Mutating a minibinder against an Rrf2 family transcriptional regulator

The target is an Rrf2 family transcriptional regulator from a Myxococcales bacterium.

Target sequence: MKISSRCRYAALALFDIAFHNDGQPTQVKQIAKRQNIPGRFLEQIFQDLRRAELVDGKRGRNGGYFLHRPPSEITLLDVIHATEGLIELGQDPKQESQAMAGTTPLESGHILLMAWDEVGQQISDIYATISLADLVEKAEQAGLSRTTPGYMYFI

Starting binder sequence: GSKKLIKELMSSSYSKEELLQGLEEVYNAMVDEWLEENGIDEDDAAEVVGESKALRAMDDAYFEVEDMDDEEFSPDEVKEFLKEVIKLL

Folding the sequences together gives this model.
């Protein structure tokens, strides 16, 4: 299974907010510059993240986005759901169509779909164990340096 | 403006990397034009860009291309995506 570019950018954006500003409001353009993400596409990603209640927006000069809840309560599964939807390991439209066409009606295809659903659930459970706070801790242990918005880092 | 830029993008042959850069440049121009037409401040763009079907369709096209493997990359398929964007403009 391959994580989409949209999901990777969303995870990087949430990490950026959690790590660099301790969850404080961060401008989309600052996140885009720090993480090397195309800024206009990041704007659409923030729509998805806000709709999923992972971030909130603050308007105005000192505005930006901030985490809707503590980093310990935001998981990689939350990010996947916000950008991809459910993990669909067992629901490949082409595979499902072939299963219905190439087997006895309904029974054999259902058994295979049940197995794929079980694997998909286990994968989802794994992603649910990794919080944004875990990522911040890993970054600290790896020695990643924090920067503040608008500091010399723009140069 | 934006229809012309999309048509220019469709009329050329690109590598995947060149196409992605072109899509980003066109999308950036589409967003700028849309914000100006609606009188929206740059700082509020992320609050409202999802309201435009054309912007969402172009965003979708960009990520579809970005996530294609080089072996799956098809210029003709990308042209079909862009034709749908033009219909929304």
């Amino acid at each position: 299974m391959k994580i989409s570019s949209r999901c990777r950018y969303a995870a990087l954006a949430l990490f950026d907010i959690a790590f660099h500003n301790d969850g404080q409001p961060t401008q989309v353009k600052q996140i885009a510059k720090r993480q090397n993400i195309p800024g206009r596409f990041l704007e659409q990603i923030f729509q998805d993240l806000r709709r999923a209640e992972l971030v909130d927006g603050k308007r105005g000069r000192n505005g930006g986005y901030f985490l809707h809840r503590p980093p310990s309560e935001i998981t990689l599964l939350d990010v996947i759901h916000a950008t991809e939807g459910l993990i669909e390991l067992g629901q490949d439209p082409k595979q499902e169509s072939q299963a219905m066409a190439g087997t006895t009606p309904l029974e054999s295809g259902h058994i295979l779909l049940m197995a794929w659903d079980e694997v998909g659930q286990q994968i989802s459970d794994i992603y649910a164990t990794i919080s944004l706070a875990d990522l911040v801790e890993k970054a600290e242990q790896a020695g990643l340096s924090r920067t503040t918005p608008g500091y010399m880092y723009f140069i | 403006g934006s229809k012309k830029l999309i048509k220019e993008l469709m009329s050329s042959s690109y590598s995947k990397e060149e196409l992605l850069q072109g899509l980003e440049e066109v999308y950036n121009a589409m967003v700028d034009e849309w914000l100006e037409e609606n009188g929206i401040d740059e700082d509020d763009a992320a609050e409202v860009v999802g309201e435009s079907k054309a912007l969402r369709a172009m965003d979708d096209a960009y990520f579809e291309v970005e996530d294609m493997d080089d072996e799956e990359f098809s210029p003709d398929e990308v042209k079909e995506f862009l034709k749908e964007v033009i219909k929304l403009l």

Every structure and binding outcome here is a computed prediction, with no experimental measurement behind it.

Should the binder carry V31→T, its affinity for the target is predicted to fall. Valine and threonine both rest against target R40 from this spot in helix 2, and the mutant even gains a salt bridge between binder E47 and target R59. Threonine replaces a methyl group with a hydroxyl, but the contacts do not explain the decline. The starting design remains the parent sequence, the one on which the next mutant is built.

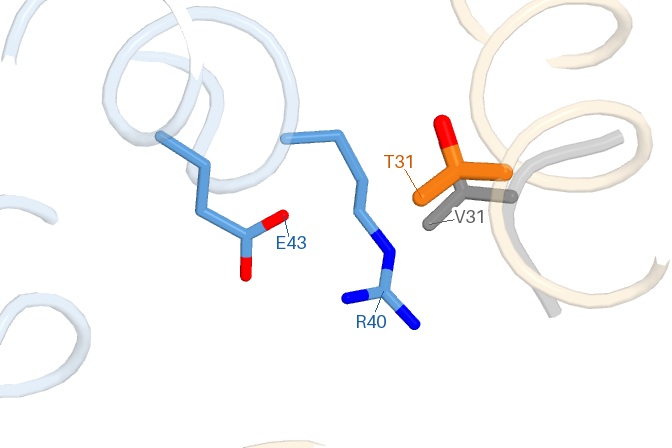
Binder V31→T beside target R40 and E43, with the old side chain in gray, the new one in orange and target residues in blue. The close-ups each come from a single predicted structure, whose polar contacts are dashed; only those that persist from model to model count as bonds in the text.

As a result of D59→A, predicted affinity toward the target is gained. The aspartate in helix 4 forms a salt bridge with target R6 while lying against target F41 and Q44. Alanine gives up the bridge but keeps the other contacts. Neighboring contacts shift too, with binder F63 leaving target S5 and reaching I45. A small nonpolar side chain probably suits the spot beside an aromatic ring better than a carboxylate, which is costly to strip of water. D59→A enters the parent sequence.

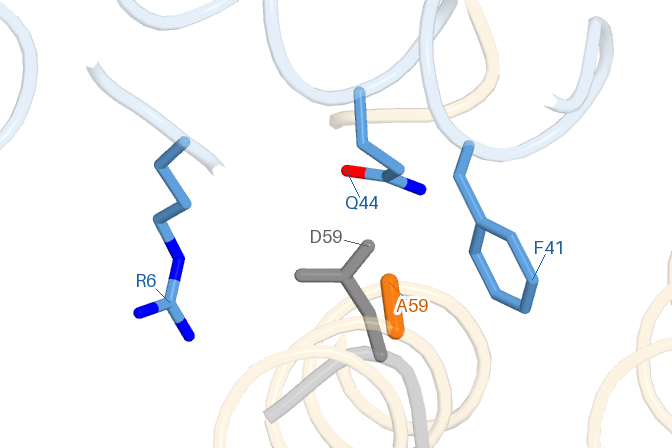
Binder D59→A with target R6, F41 and Q44.

With V31→T in place on this new background, the binder roughly matches the parent sequence in predicted binding. Threonine again preserves the contact with target R40, while binder E24 regains target P38 and binder A46 trades its nonpolar contact with target V28 for one with Y65. The same mutation was unfavorable before, which suggests that its effect depends on the surrounding sequence. It is not kept here.

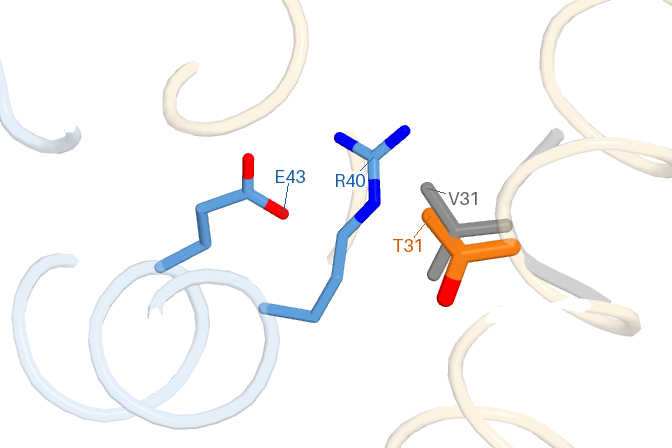
Binder V31→T with target R40 and E43.

Should L35→M + A46→W + L55→A + E66→M be adopted, the target is expected to be held more weakly. Binder positions 35 and 55 only graze the target, before and after. In helix 3, tryptophan spreads over target G64 and Y65 but loses the backbone hydrogen bond that alanine makes to Y65. In helix 4, methionine stays against target S5 and Y9 without glutamate's hydrogen bonds. The added bulk may not repay the lost polar contacts, though no single mutation can be blamed. The parent sequence stands.

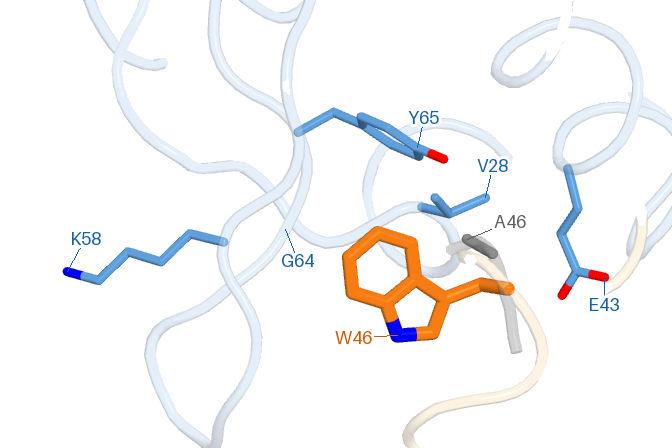
Binder A46→W among target V28, E43, K58, G64 and Y65.

D44→S + A59→G, when placed in the parent sequence, unfavorably shifts modelled binding. Serine in helix 3 loses the aspartate's hydrogen bond to the backbone of target G60. Glycine lacks the methyl group that rests on target F41 and Q44, and binder Y27 and V49 lose their hydrogen bonds to Q44, although the backbone of binder L55 gains one. Glycine may leave a gap and loosen helix 4, but its effect cannot be separated from the serine's. Neither mutation is kept.

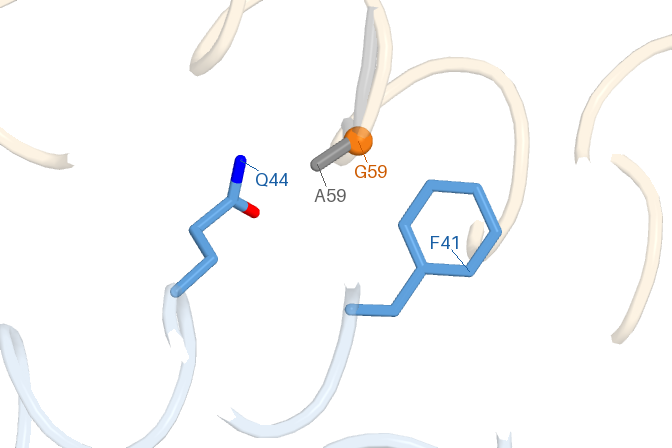
Binder A59→G next to target F41 and Q44.

As for D43→N + R56→S, the binder is predicted to bind about as well as before. Position 43 in helix 3 stays at the fringe of the interface. In helix 4, binder R56 forms a salt bridge with target D48 but also sits near the positive charge of target R51. Serine removes the attraction and the repulsion together, so the effects may cancel. The parent sequence is unchanged.

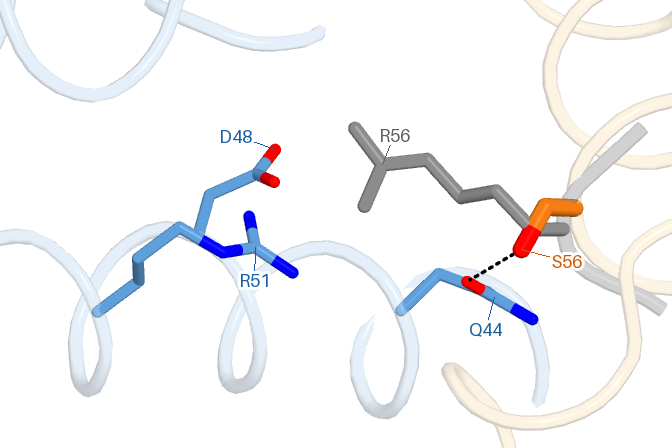
Binder R56→S with target Q44, D48 and R51.

Should the binder carry D32→E + D67→Y, its computed affinity holds about steady. Glutamate in helix 2 keeps the negative charge yet loses the salt bridge to target R40, a reminder that side-chain length matters too. In helix 4, tyrosine gives up the aspartate's hydrogen bonds to target S5, lies against target K2 and S4, and bonds to K2 through its backbone. Binder E66 also loses contact with target Y9. The new contacts may offset these losses, and the pair is not carried forward.

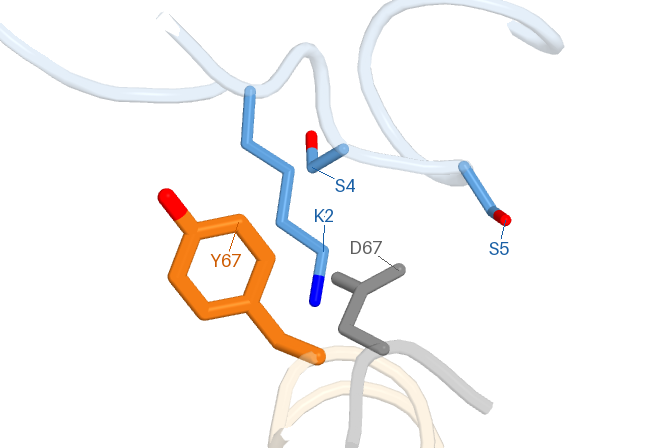
Binder D67→Y near target K2, S4 and S5.

As a result of N28→Y + V49→S, predicted affinity is lost. Tyrosine in helix 2 leans on target R40, as asparagine does, and finds no new partner. In helix 3, serine replaces valine's nonpolar contact with target E43 by a hydrogen bond, while the backbone bond to target Q44 survives. A new hydrogen bond can be worth little when both partners must give up water to form it, though the tyrosine could equally be responsible. Both mutations are dropped.

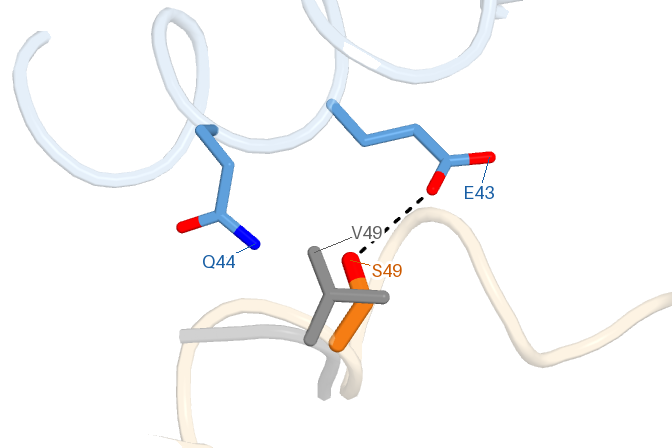
Binder V49→S beside target E43 and Q44.

With A46→Y + R56→L + A59→N + E66→A in place, the binder is predicted to underperform the parent sequence by a wide margin. Tyrosine lies against target Y65 but loses the backbone hydrogen bond to it, along with the contacts to target V28 and E43. Leucine removes the salt bridge to target D48, and alanine at binder position 66 gives up the hold on target S5 and Y9. Asparagine bonds to target R6 but returns a polar group to the spot beside target F41. The decline plausibly reflects losses accumulating across helices 3 and 4, and the parent sequence stays.

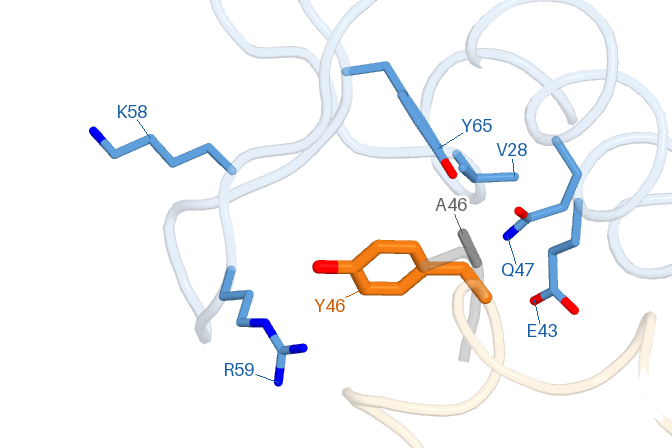
Binder A46→Y among target V28, E43, Q47, K58, R59 and Y65.

Should V31→Q be adopted, the target is expected to be held about equally tightly. Glutamine keeps the helix 2 contact with target R40 and is long enough to hydrogen-bond to target E43. The backbone of binder N28 also gains a bond to target R40. The cost of ordering and dehydrating a flexible polar side chain may absorb these gains. The mutation is not retained.

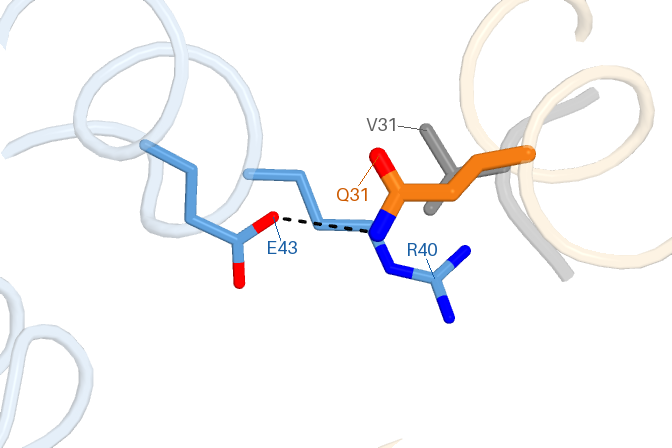
Binder V31→Q with target R40 and E43.

A46→G + E66→M, when placed in the parent sequence, leaves predicted binding about where it was. Glycine keeps the backbone hydrogen bond to target Q47 but loses alanine's contacts with target V28, E43 and Y65. Methionine again lies against target S5 and Y9 without hydrogen bonding. Either both changes are tolerated or one compensates for the other. The parent sequence takes up neither here.

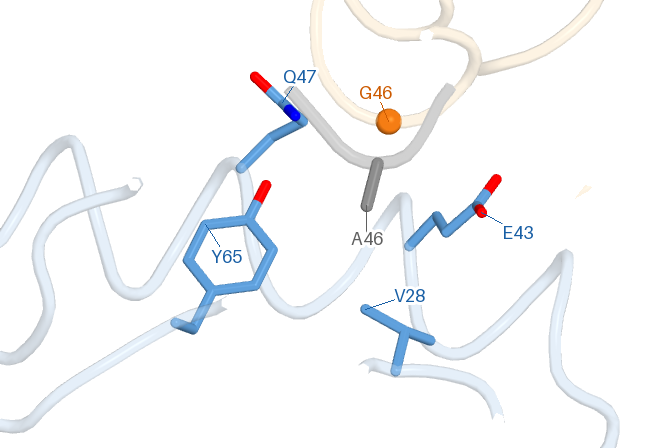
Binder A46→G with target V28, E43, Q47 and Y65.

As for Y27→A + V31→T + E66→M + E77→D, the binder ends up with better predicted binding. In helix 2, alanine still touches target F41 but gives up tyrosine's contact with target R40 and its hydrogen bond to target Q44, while threonine stays against R40. Methionine retains only the contact with target S5, and position 77 in helix 5 has no lasting contact with the target.

Elsewhere, binder E24 gains target P38, binder F63 regains target S5, and binder R56 bonds to the backbone of target Q44. Removing the bulky tyrosine may let the helices settle differently, but no mutant isolates that change. All four mutations enter the parent sequence.

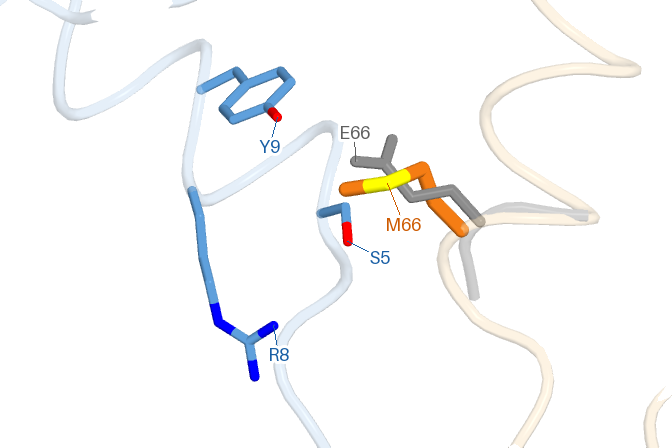
Binder E66→M beside target S5, R8 and Y9.

Should the binder carry E24→V, its modelled affinity stays roughly level. Glutamate in helix 2 rests against target P38, and valine keeps that contact while adding target F41. The charge appears dispensable here, yet the extra nonpolar contact brings no clear benefit. The parent sequence keeps E24.

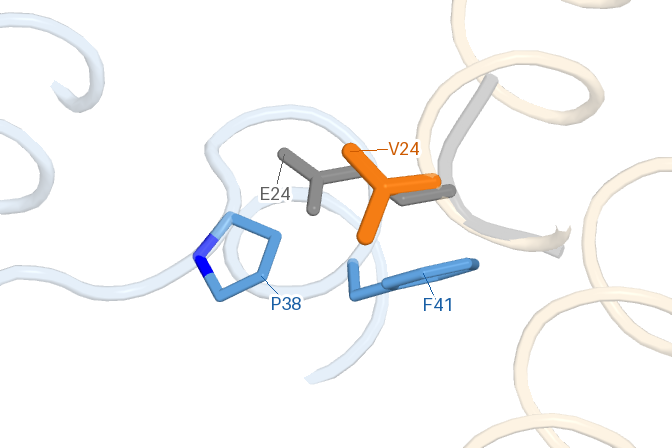
Binder E24→V next to target P38 and F41.

As a result of D44→E + E47→S + F63→L + M66→F, a great deal of predicted affinity is lost. In helix 3, glutamate at position 44 no longer engages the target, and serine at 47 forfeits the salt bridges to target R50 and R59. In helix 4, binder F63 spans target S5, R6, Y9, F41 and I45, whereas leucine reaches only R6 and Y9. The new phenylalanine at 66 leaves target S5 for Y9, N36 and I37.

Binder D32 and E42 also lose their salt bridges to target R40. Such widespread changes suggest that the binder sits differently on the target, so the damage cannot be assigned to one position. The mutant is discarded.

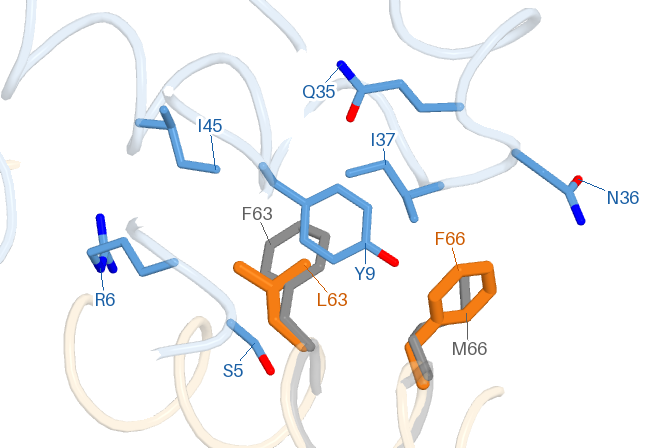
Binder F63→L + M66→F, with the old binder laid onto the new pose, near target S5, R6, Y9, Q35, N36, I37 and I45.

With E47→Y + F81→L in place, the binder is predicted to outperform the parent sequence. Tyrosine in helix 3 gives up glutamate's salt bridges to target R50 and R59 but keeps the backbone hydrogen bond to R50. It lies along target G57, R59, G64 and Y65 and hydrogen-bonds to the backbone of target K58 and G64. Binder D44, meanwhile, takes up a salt bridge with target R59.

Glycines leave the target's backbone accessible, which probably suits a flat ring tipped with a hydroxyl. Position 81 in helix 5 stays off the interface, so tyrosine is the likelier source of the gain, although it is not tested alone. Both mutations are kept.

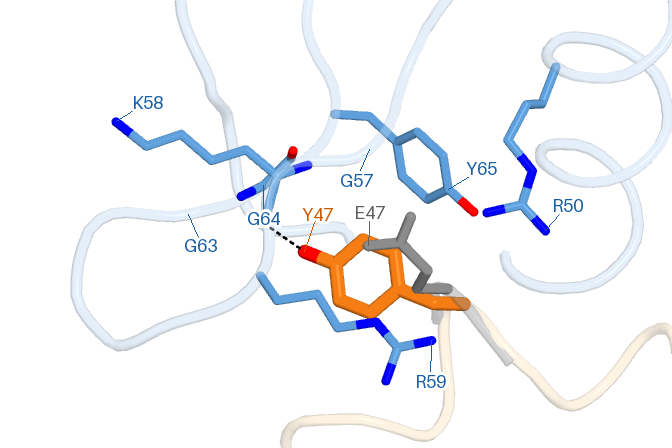
Binder E47→Y among target R50, G57, K58, R59, G63, G64 and Y65.

The best design overall carries Y27→A + V31→T + E47→Y + D59→A + E66→M + E77→D + F81→L. It is predicted to bind far better than the starting design, and its interface is modelled with confidence.

Final binder sequence: GSKKLIKELMSSSYSKEELLQGLEEVANAMTDEWLEENGIDEDDAAYVVGESKALRAMADAYFEVMDMDDEEFSPDDVKELLKEVIKLL

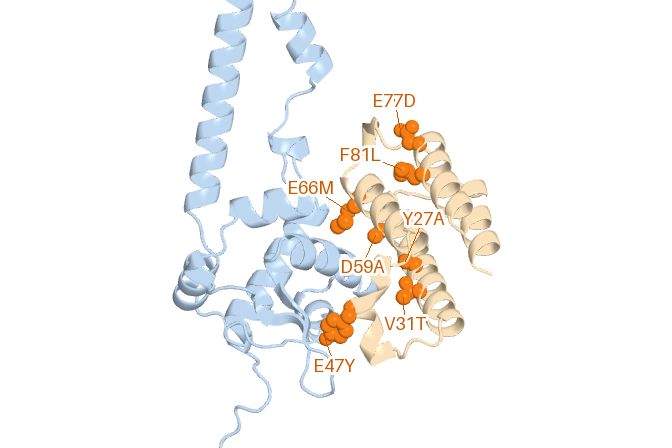
The whole final complex, with the target in pale blue, the binder in pale orange and side chains that differ from the start as orange spheres.

Against this target, the predictions favor a largely nonpolar surface around target F41, supplied by binder A27, A59, Y62 and F63. Alanine at 59 has the most direct support, while the large ring at 63 appears to link this patch to target S5, R6 and Y9, with binder M66 alongside. On helix 3, they favor tyrosine at 47 against the target backbone around K58 and G64, a small residue at 46 and valine at 49. Acidic binder residues complete the interface: D32 and E42 pair with target R40, D44 with target R59, D60 with target R6 and D69 with target K2. Binder positions 24, 31 and 43 appear more forgiving, though threonine at 31 depends on its background.

The predictions disfavor aspartate at binder position 59, despite its salt bridge. On the less certain evidence of combined mutations, they also argue against glycine or asparagine there, bulky aromatics at 46, serine at 47 or 49, and leucine at 63. Overall they favor side chains that fit the local shape of the target, and an added hydrogen bond or salt bridge does not by itself ensure better predicted binding.